Designing a minibinder against rice glutathione S-transferase GSTU6

Target, the probable glutathione S-transferase GSTU6 of Oryza sativa subsp. japonica: MAGSGELKLLGVWSSPYAIRVRVVLNLKSLPYEYVEENLGDKSDLLLASNPVHKSVPVLLHAGRPVNESQVIVQYIDEVWPGGAGGRPSVMPSDPYERAVARFWAAYVDDKVRPAWLAILFGSKTEEERAAAVAQAVAALETLEGAFGECSKGKPFFGGDGVGFVDVVLGGYLGWFTAIDKLIGRRLIDPARTPALAAWEERFRATDAAKGVVPDDADKLLEFRQTLLRWSASKAK

Starting binder, 64 residues: SSFYDLLSLVVRAEDDFEEAVSAYFAFRFFYGGSLSEEDFEAAVEIFSRFFPEVSEEEIRRLLR

Predicted complex (target, then binder):
């Protein structure tokens, strides 16, 4: 009964938040239909399934919508828990460890998200860009420490396998690749955050992340330009 | 707030109103979709500050 019914994901290929859901669905070996939304012409299904925010991702489970990427990831982990069927767990079972995982996931969206967005959108001069890069690097250095504490010498924040913090941070890796090209150096710098640099390589190499986490910086930067052009035509 | 400060940087980085509106919608996509009422009011305030020649009514209509 639990876990029955079709899965459909409404997303955009370049959305960090849709990527988080796709990684977890793949990690759980769950078949799903992926629907690529057009940001200039959002489907009736998207508008009906997320009327509050009208945004992706939306997971439809037997036609019932679940919204917000971190909520969706936890929903999937609850419906398809680890053990049975060989599916790994995303959330720790211990309540304290779950709280710690949620804390670092919140840190990622509270500190890392605004830092890389400042690089991508908020920088007019090279001095402003350098300052935004420094903010992003500082947040990543904090996460380097968190990786040590959470992983306890294992390959992932989740330990032996991909966990909640891995998925939340991993959703941004495609855009970090685009930013690396834009700034001419690695944002996740092996000299400053060696554990995160090694972790990024391991995360991208997982079957769950392959073909989902974008790795073409030019395609991502063109997508950004398309969004800007689309928005300009709507302002007229 | 963190939202106010970030969006102020985004808007300031653009040369004119149309470019700022374009940047705002691209920014919203990456920030996480729709804005809370508080964040929407902050966006209106920021745009009013940078583009005083545009009416608040028009700003609200366009940023919605």
């Amino acid at each position: 009964m639990a876990g029955s019914g079709e899965l459909k994901l409404l997303g955009v290929w370049s959305s960090p938040y849709a990527i988080r859901v796709r990684v977890v669905l793949n990690l759980k070996s769950l078949p799903y239909e992926y629907v690529e939304e057009n940001l200039g012409d959002k489907s009736d299904l998207l508008l009906a399934s997320n009327p509050v925010h009208k945004s992706v991702p939306v997971l439809l489970h037997a036609g019932r919508p679940v919204n917000e990427s971190q909520v969706i990831v936890q929903y999937i982990d609850e419906v398809w828990p680890g053990g049975a069927g060989g599916r790994p767990s995303v959330m720790p079972s211990d309540p304290y460890e779950r709280a710690v995982a949620r804390f670092w996931a919140a840190y990622v969206d509270d500190k890392v998200r605004p830092a890389w967005l400042a690089i991508l959108f908020g920088s007019k001069t090279e001095e402003e860009r350098a300052a935004a890069v420094a903010q992003a690097v500082a947040a990543l250095e904090t996460l380097e420490g968190a990786f040590g504490e959470c992983s306890k010498g294992k390959p992932f924040f989740g330990g032996d396998g991909v966990g909640f913090v891995d998925v939340v941070l991993g959703g941004y890796l495609g855009w970090f690749t685009a930013i690396d090209k834009l700034i001419g150096r690695r944002l996740i710098d092996p000299a400053r955050t060696p554990a995160l640099a090694a972790w990024e390589e391991r995360f991208r190499a997982t079957d769950a992340a392959k073909g989902v986490v974008p790795d073409d910086a030019d395609k991502l930067l063109e997508f950004r330009q398309t969004l800007l052009r689309w928005s300009a035509s709507k302002a007229k | 707030s963190s939202f106010y400060d970030l969006l102020s940087l985004v808007v300031r980085a653009e040369d004119d109103f149309e470019e700022a509106v374009s940047a705002y919608f691209a920014f919203r996509f990456f920030y996480g979709g729709s804005l809370s009422e508080e964040d929407f009011e902050a966006a209106v305030e920021i745009f009013s500050r940078f583009f005083p020649e545009v009416s608040e009514e028009e700003i609200r209509r366009l940023l919605r």

The structures and binding changes were computed, not measured, with outcomes reflecting how a structure prediction model scored each interface.

The site had a largely hydrophobic middle, formed by target W116, L117, F121, W175, L227 and L228, with the charged K124 and E128 to one side. In the starting binder, helix 1 laid L6, L9 and V10 along the target stretch from P114 to G122, while binder R12 and D15 made salt bridges with target E128 and K124, respectively. Binder helix 2 set S22 and A26 against the target's C-terminal helix and placed F30 among the hydrophobic residues. Each step mutated the best design so far, the incumbent, and was compared with it.

Step 1. A13→W/F25→N sent computed binding sharply down. Binder A13, in helix 1, had grazed target F121, G122 and K124, and binder F25, in helix 2, had brushed target S231. The variant could not be placed reliably on the target. Crowding by tryptophan or loss of the phenyl ring may have been responsible, but the two were not separated.

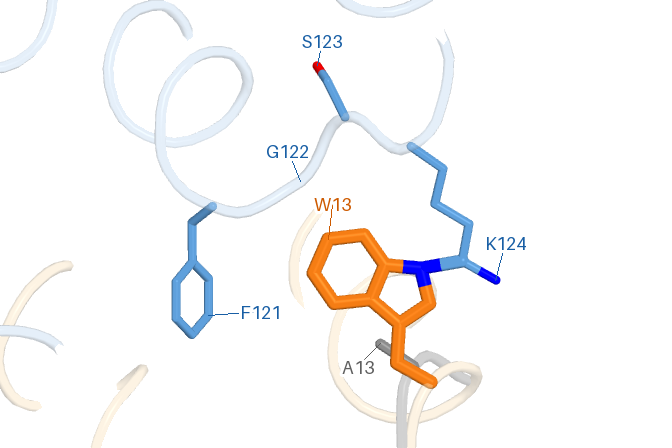
A13→W near target F121, G122, S123 and K124, with the old binder laid onto the new pose, the old side chain gray, the new one orange and target residues blue. Throughout, dashed lines are the polar contacts of just the one model drawn; the text goes by what most predictions agree on, which may be fewer bonds.

Step 2. V10→Q was far inferior by the score. The helix 1 valine had rested against target F121, and with glutamine there was no dependable pose. A longer, polar side chain was probably a poor partner for that aromatic ring.

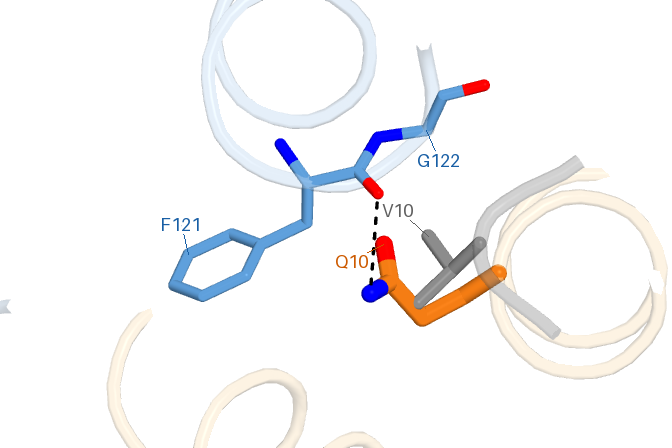
V10→Q beside target F121 and G122.

Step 3. The predicted effect of G32→I was negative. The loop glycine had lightly touched target Y17, whereas isoleucine hydrogen-bonded through its backbone to target S55. Binder Y31 lost its packing against target L117, and binder R28 came near target K42, a like charge. A branched residue may have shifted the loop at its neighbours' expense.

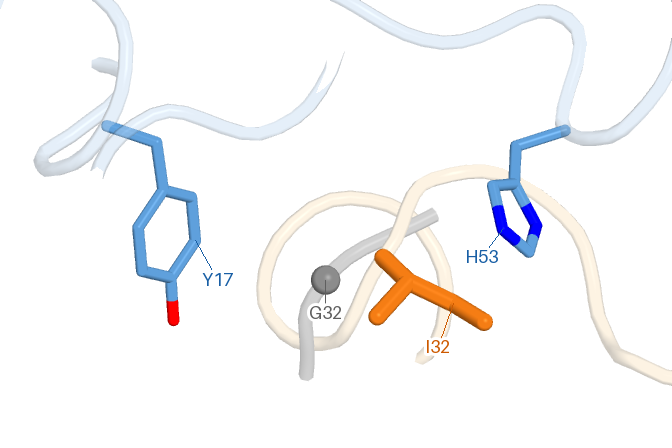
G32→I with target Y17 and H53.

Step 4. With L9→K, computed binding went up slightly, and the variant became the incumbent. Lysine lay against target G122 as leucine had, presumably using the hydrocarbon part of its side chain. Binder S22 lost a hydrogen bond to the backbone of target A232, and nothing in the contacts explained the small gain.

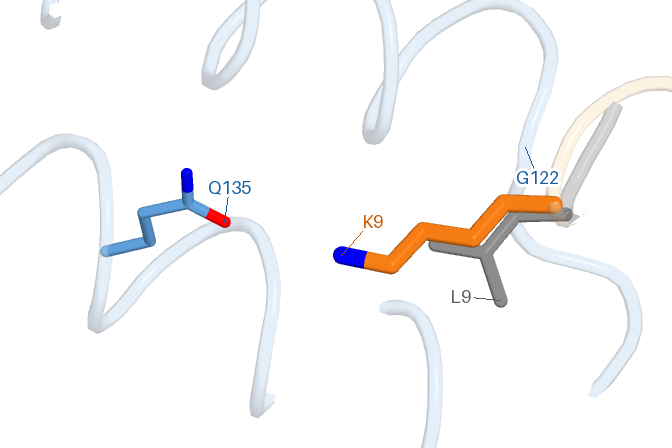
L9→K near target G122 and Q135.

Step 5. E14→Y/L62→I was superior by the score, and both mutations were carried forward. In the loop after helix 1, glutamate had only grazed target F121, while tyrosine hydrogen-bonded to that residue's backbone. In helix 4, leucine had packed against target A235, which isoleucine merely brushed. Binder R12, E18 and F25 gained packing with target E128, A235 and K234, respectively, although binder K9 loosened from target G122. The added contacts may have helped, but neither mutation could be credited alone.

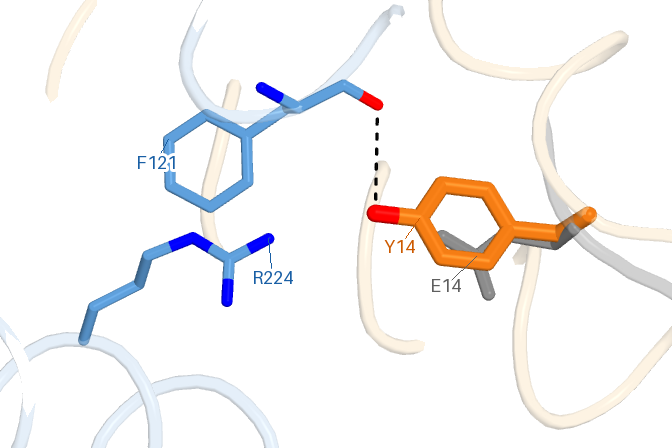
E14→Y with target F121 and R224.

Step 6. D39→E had a positive predicted effect and joined the incumbent. Neither acid kept a steady contact with the target from this helix 3 position, and binder S34 lost a hydrogen bond to the backbone of target V52, so the contacts did not account for the gain. Glutamate generally suits helices better than aspartate and may have steadied the binder's fold.

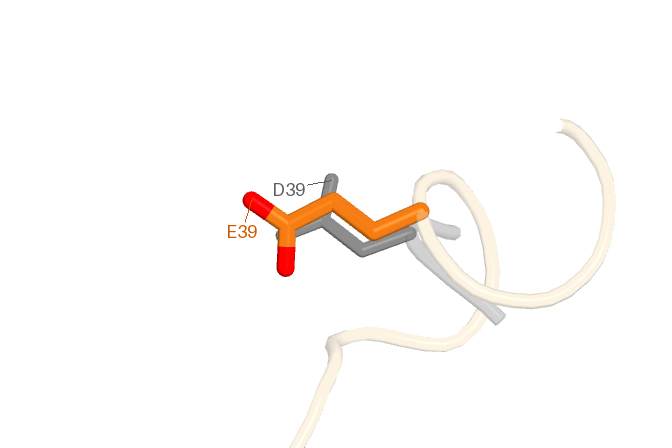
D39→E, with no target residue close enough to draw.

Step 7. Computed binding went down steeply with V10→S. Serine only skimmed target F121, where valine had packed, and binder L6 came away from target L117. A new salt bridge between binder E18 and target K236 did not compensate. Together with step 2, this suggested that position 10 needed a nonpolar side chain, since a small polar one and a larger one both fared badly.

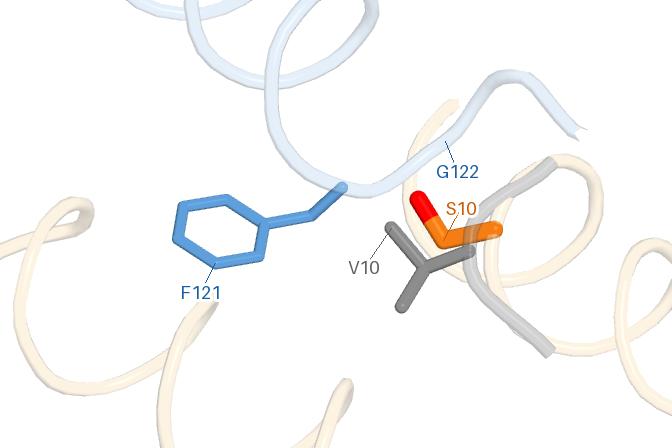
V10→S beside target F121 and G122.

Step 8. K9→R/V10→I was inferior by the score. Lysine had made only glancing contacts, whereas arginine hydrogen-bonded to the backbone of target E128 and lay against target A132. Isoleucine kept valine's contact with target F121 and added G122. However, binder R12, S22 and Y31 lost packing with target E128, A232 and L117, respectively. The larger pair may have nudged the binder out of place, though the share of each was unknown.

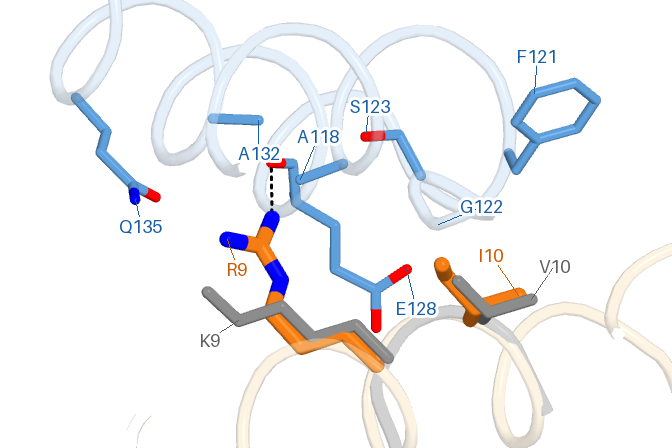
K9→R/V10→I among target residues including F121, G122, E128 and A132.

Step 9. For L6→Y/R12→Y, the predicted effect was strongly negative. Binder Y6 kept leucine's contacts with target P114 and A118, gave up L117, and gained A115 and a hydrogen bond to Q135. Binder Y12 still lay against target E128 but, being neutral, could not keep arginine's salt bridge. Either loss could have outweighed the new contacts along helix 1.

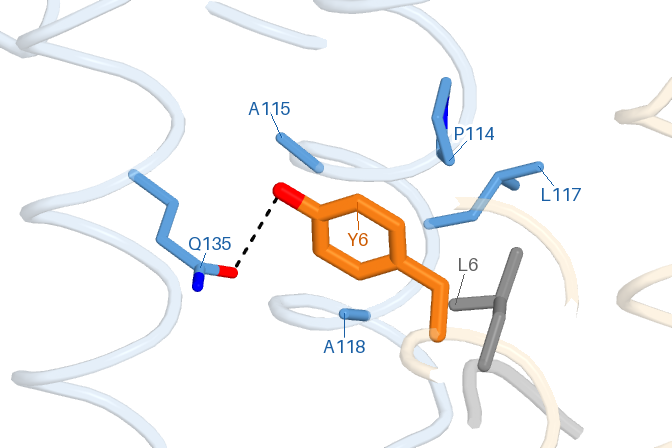
L6→Y with target P114, A115, L117, A118 and Q135.

Step 10. F25→W left computed binding about unchanged, and the incumbent stayed. Phenylalanine had packed against target S231 and K234, while tryptophan met target W230. Binder Y14 gained a contact with target L228 as binder V21 and S22 lost packing. The position appeared to accept a larger aromatic ring, with gains and losses roughly cancelling.

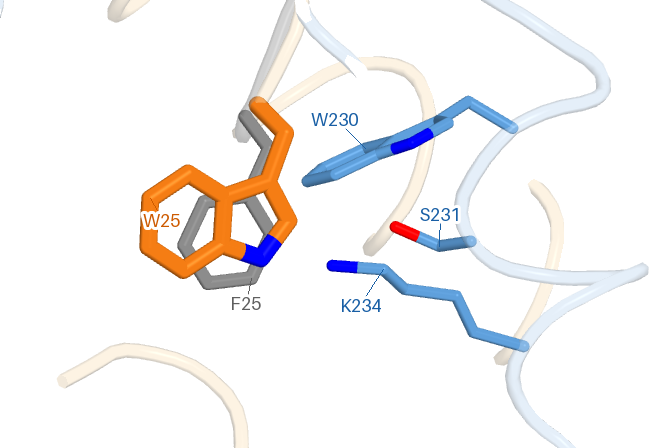
F25→W near target W230, S231 and K234.

Step 11. A23→Y proved far inferior by the score. The helix 2 alanine had scarcely reached target L228, and tyrosine packed against both it and target F121. Meanwhile binder A13 lost its packing with target G122, and binder D15 its salt bridge with target K124. The ring probably acted as a wedge, disturbing the fit around the end of helix 1.

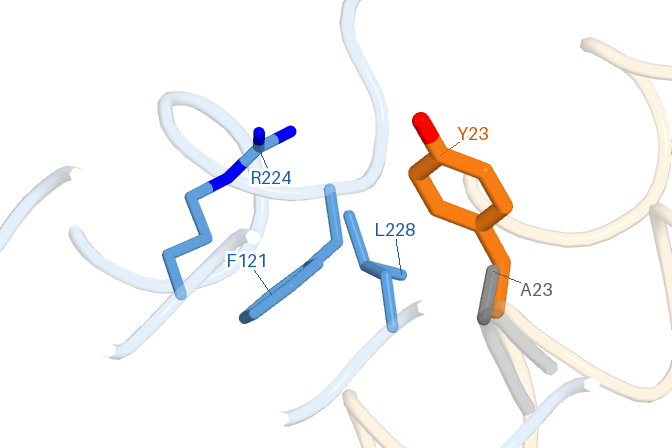
A23→Y with target F121, R224 and L228.

Step 12. The predicted effect of F30→M was roughly neutral, and phenylalanine was retained. Methionine preserved the packing against target W116, F121, W175 and L227 and the backbone hydrogen bond to target Y17, but not the contacts with target P16 and L117. A flexible hydrophobic chain seemed to fill enough of this pocket to stand in for the ring.

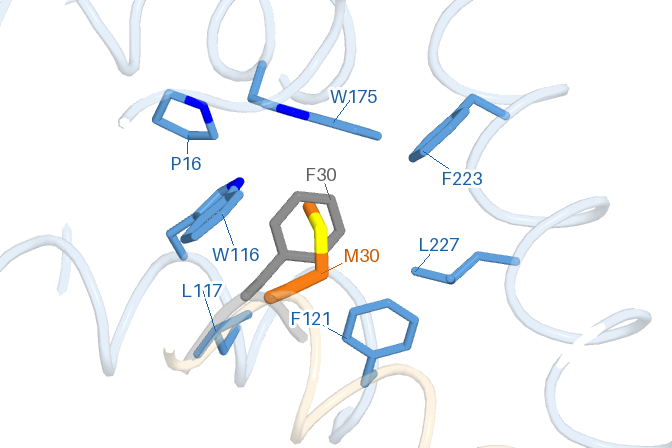
F30→M among target residues including W116, F121, W175 and L227.

Step 13. A26→I brought computed binding down. Isoleucine kept alanine's contacts with target F121 and L227 and added L228, but binder R12, F25 and Y31 lost packing with target E128, K234 and L117, respectively. Extra bulk here may have propped helix 2 away from its preferred position.

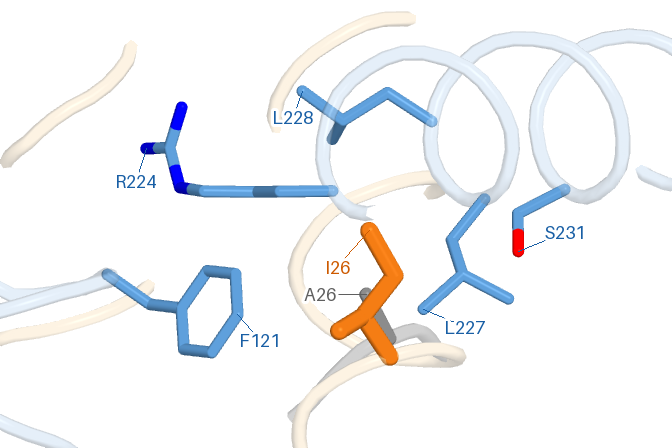
A26→I with target F121, R224, L227, L228 and S231.

Step 14. S34→A was about level with the incumbent by the score and was not kept. The loop serine had packed against and hydrogen-bonded to target H53, while alanine only brushed target V52 and H53. The backbone of binder G32 picked up a hydrogen bond to that histidine, perhaps making up for the missing hydroxyl.

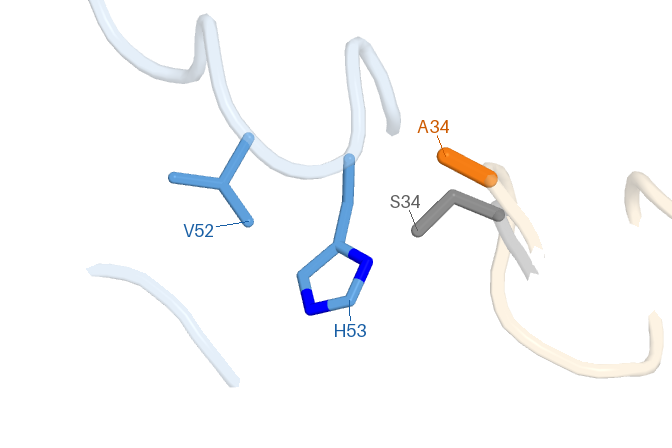
S34→A beside target V52 and H53.

Step 15. Computed binding hardly moved with R61→Y, so the incumbent stood. The helix 4 arginine had just reached target K236, and tyrosine made no lasting target contact. Some packing shifted elsewhere, but this position was probably too peripheral for the exchange to matter.

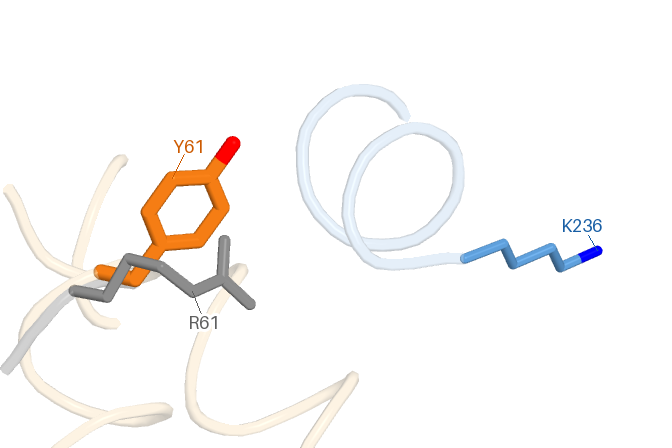
R61→Y near target K236.

Step 16. L35→G/I46→V had a negative predicted effect. Neither the loop leucine nor the helix 3 isoleucine had touched the target steadily, and afterward only the glycine grazed it, at H53. Binder F29 traded target V56 for S15 and F223, while binder R12 and F25 lost packing. Both mutations removed hydrophobic bulk, so either may have loosened the binder's own structure.

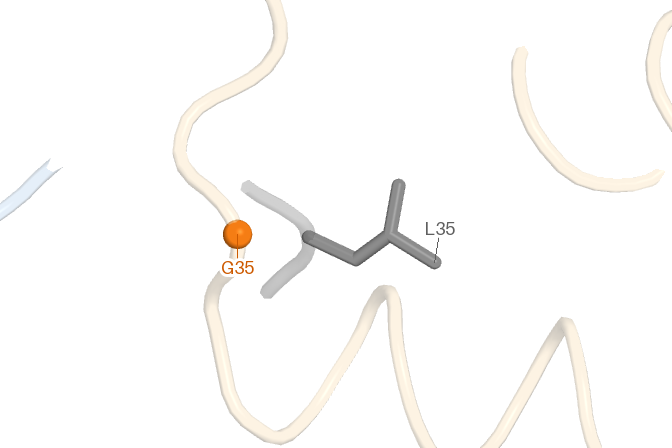
L35→G, with no target residue near enough to be shown.

Step 17. By the score, S22→Y was much inferior. Serine had nestled against target S231 and A232 and hydrogen-bonded to the latter's backbone. Tyrosine packed against target L228 and A232 without that bond, and binder V21 and F30 lost contacts with target A235 and P16, respectively. The two helices probably approached too closely here to accommodate a ring.

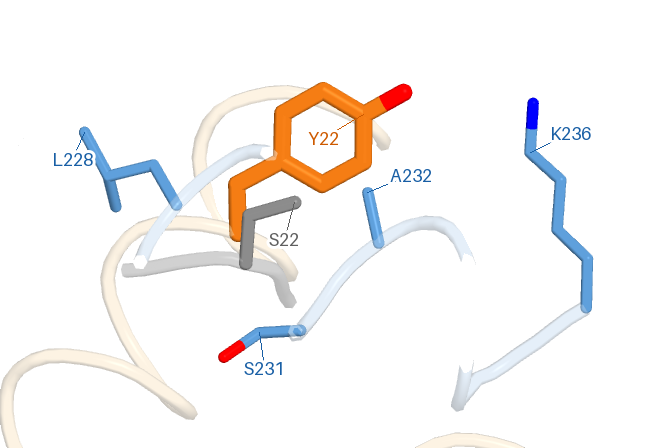
S22→Y with target L228, S231, A232 and K236.

Step 18. A13→E drove computed binding far down. Alanine had packed against target G122 and K124, whereas glutamate kept only K124 and formed no salt bridge with it. Binder D15 also lost its own salt bridge to that lysine. Despite the opposite charge nearby, the spot seemed to favor a small residue, a reading consistent with step 1.

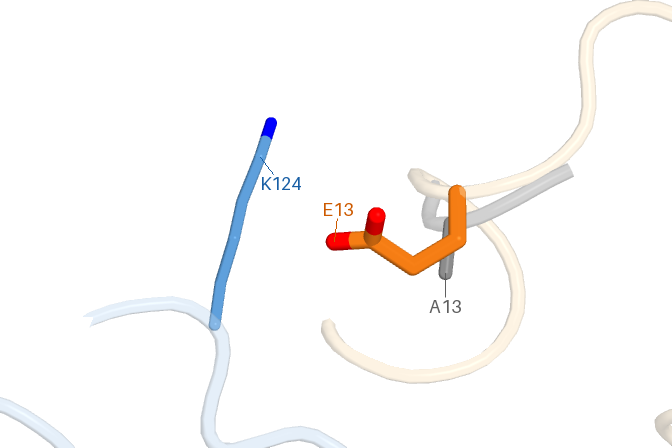
A13→E beside target K124, with the old binder laid onto the new pose.

The best design was the incumbent from step 6, carrying L9→K/E14→Y/D39→E/L62→I: SSFYDLLSKVVRAYDDFEEAVSAYFAFRFFYGGSLSEEEFEAAVEIFSRFFPEVSEEEIRRILR

It was far superior to the start by the score, and its interface was predicted with confidence. In this complex, binder Y14 hydrogen-bonded to target R224 instead of the F121 backbone.

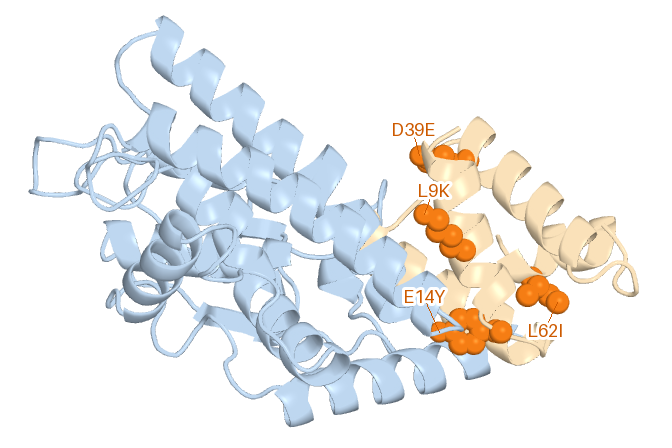
The whole final complex, with the target pale blue, the binder pale orange and the side chains that differ from the start as orange spheres.

Overall, the predictions favored a binder whose first two helices covered the hydrophobic surface around target L117, F121 and L227. Binder L6, V10, A26, F27, F30 and Y31 supplied that cover, with F29 reaching the target's loops. Position 10 did best as a compact nonpolar residue, position 30 accepted phenylalanine or methionine, and position 25 took phenylalanine or tryptophan. Small side chains were preferred where the partners came close: alanine at binder 13, 23 and 26, and serine at 22.

At the edge, the favored design kept the salt bridges from binder R12 and D15 to target E128 and K124. It also carried tyrosine at 14 together with isoleucine at 62, glutamate at 39 and, for a slight predicted gain, lysine at 9. The predictions argued against polar residues at binder position 10, added bulk at the small positions or at G32, and trimming L35 and I46 together. A new local contact often came with lower computed binding when established contacts were lost elsewhere.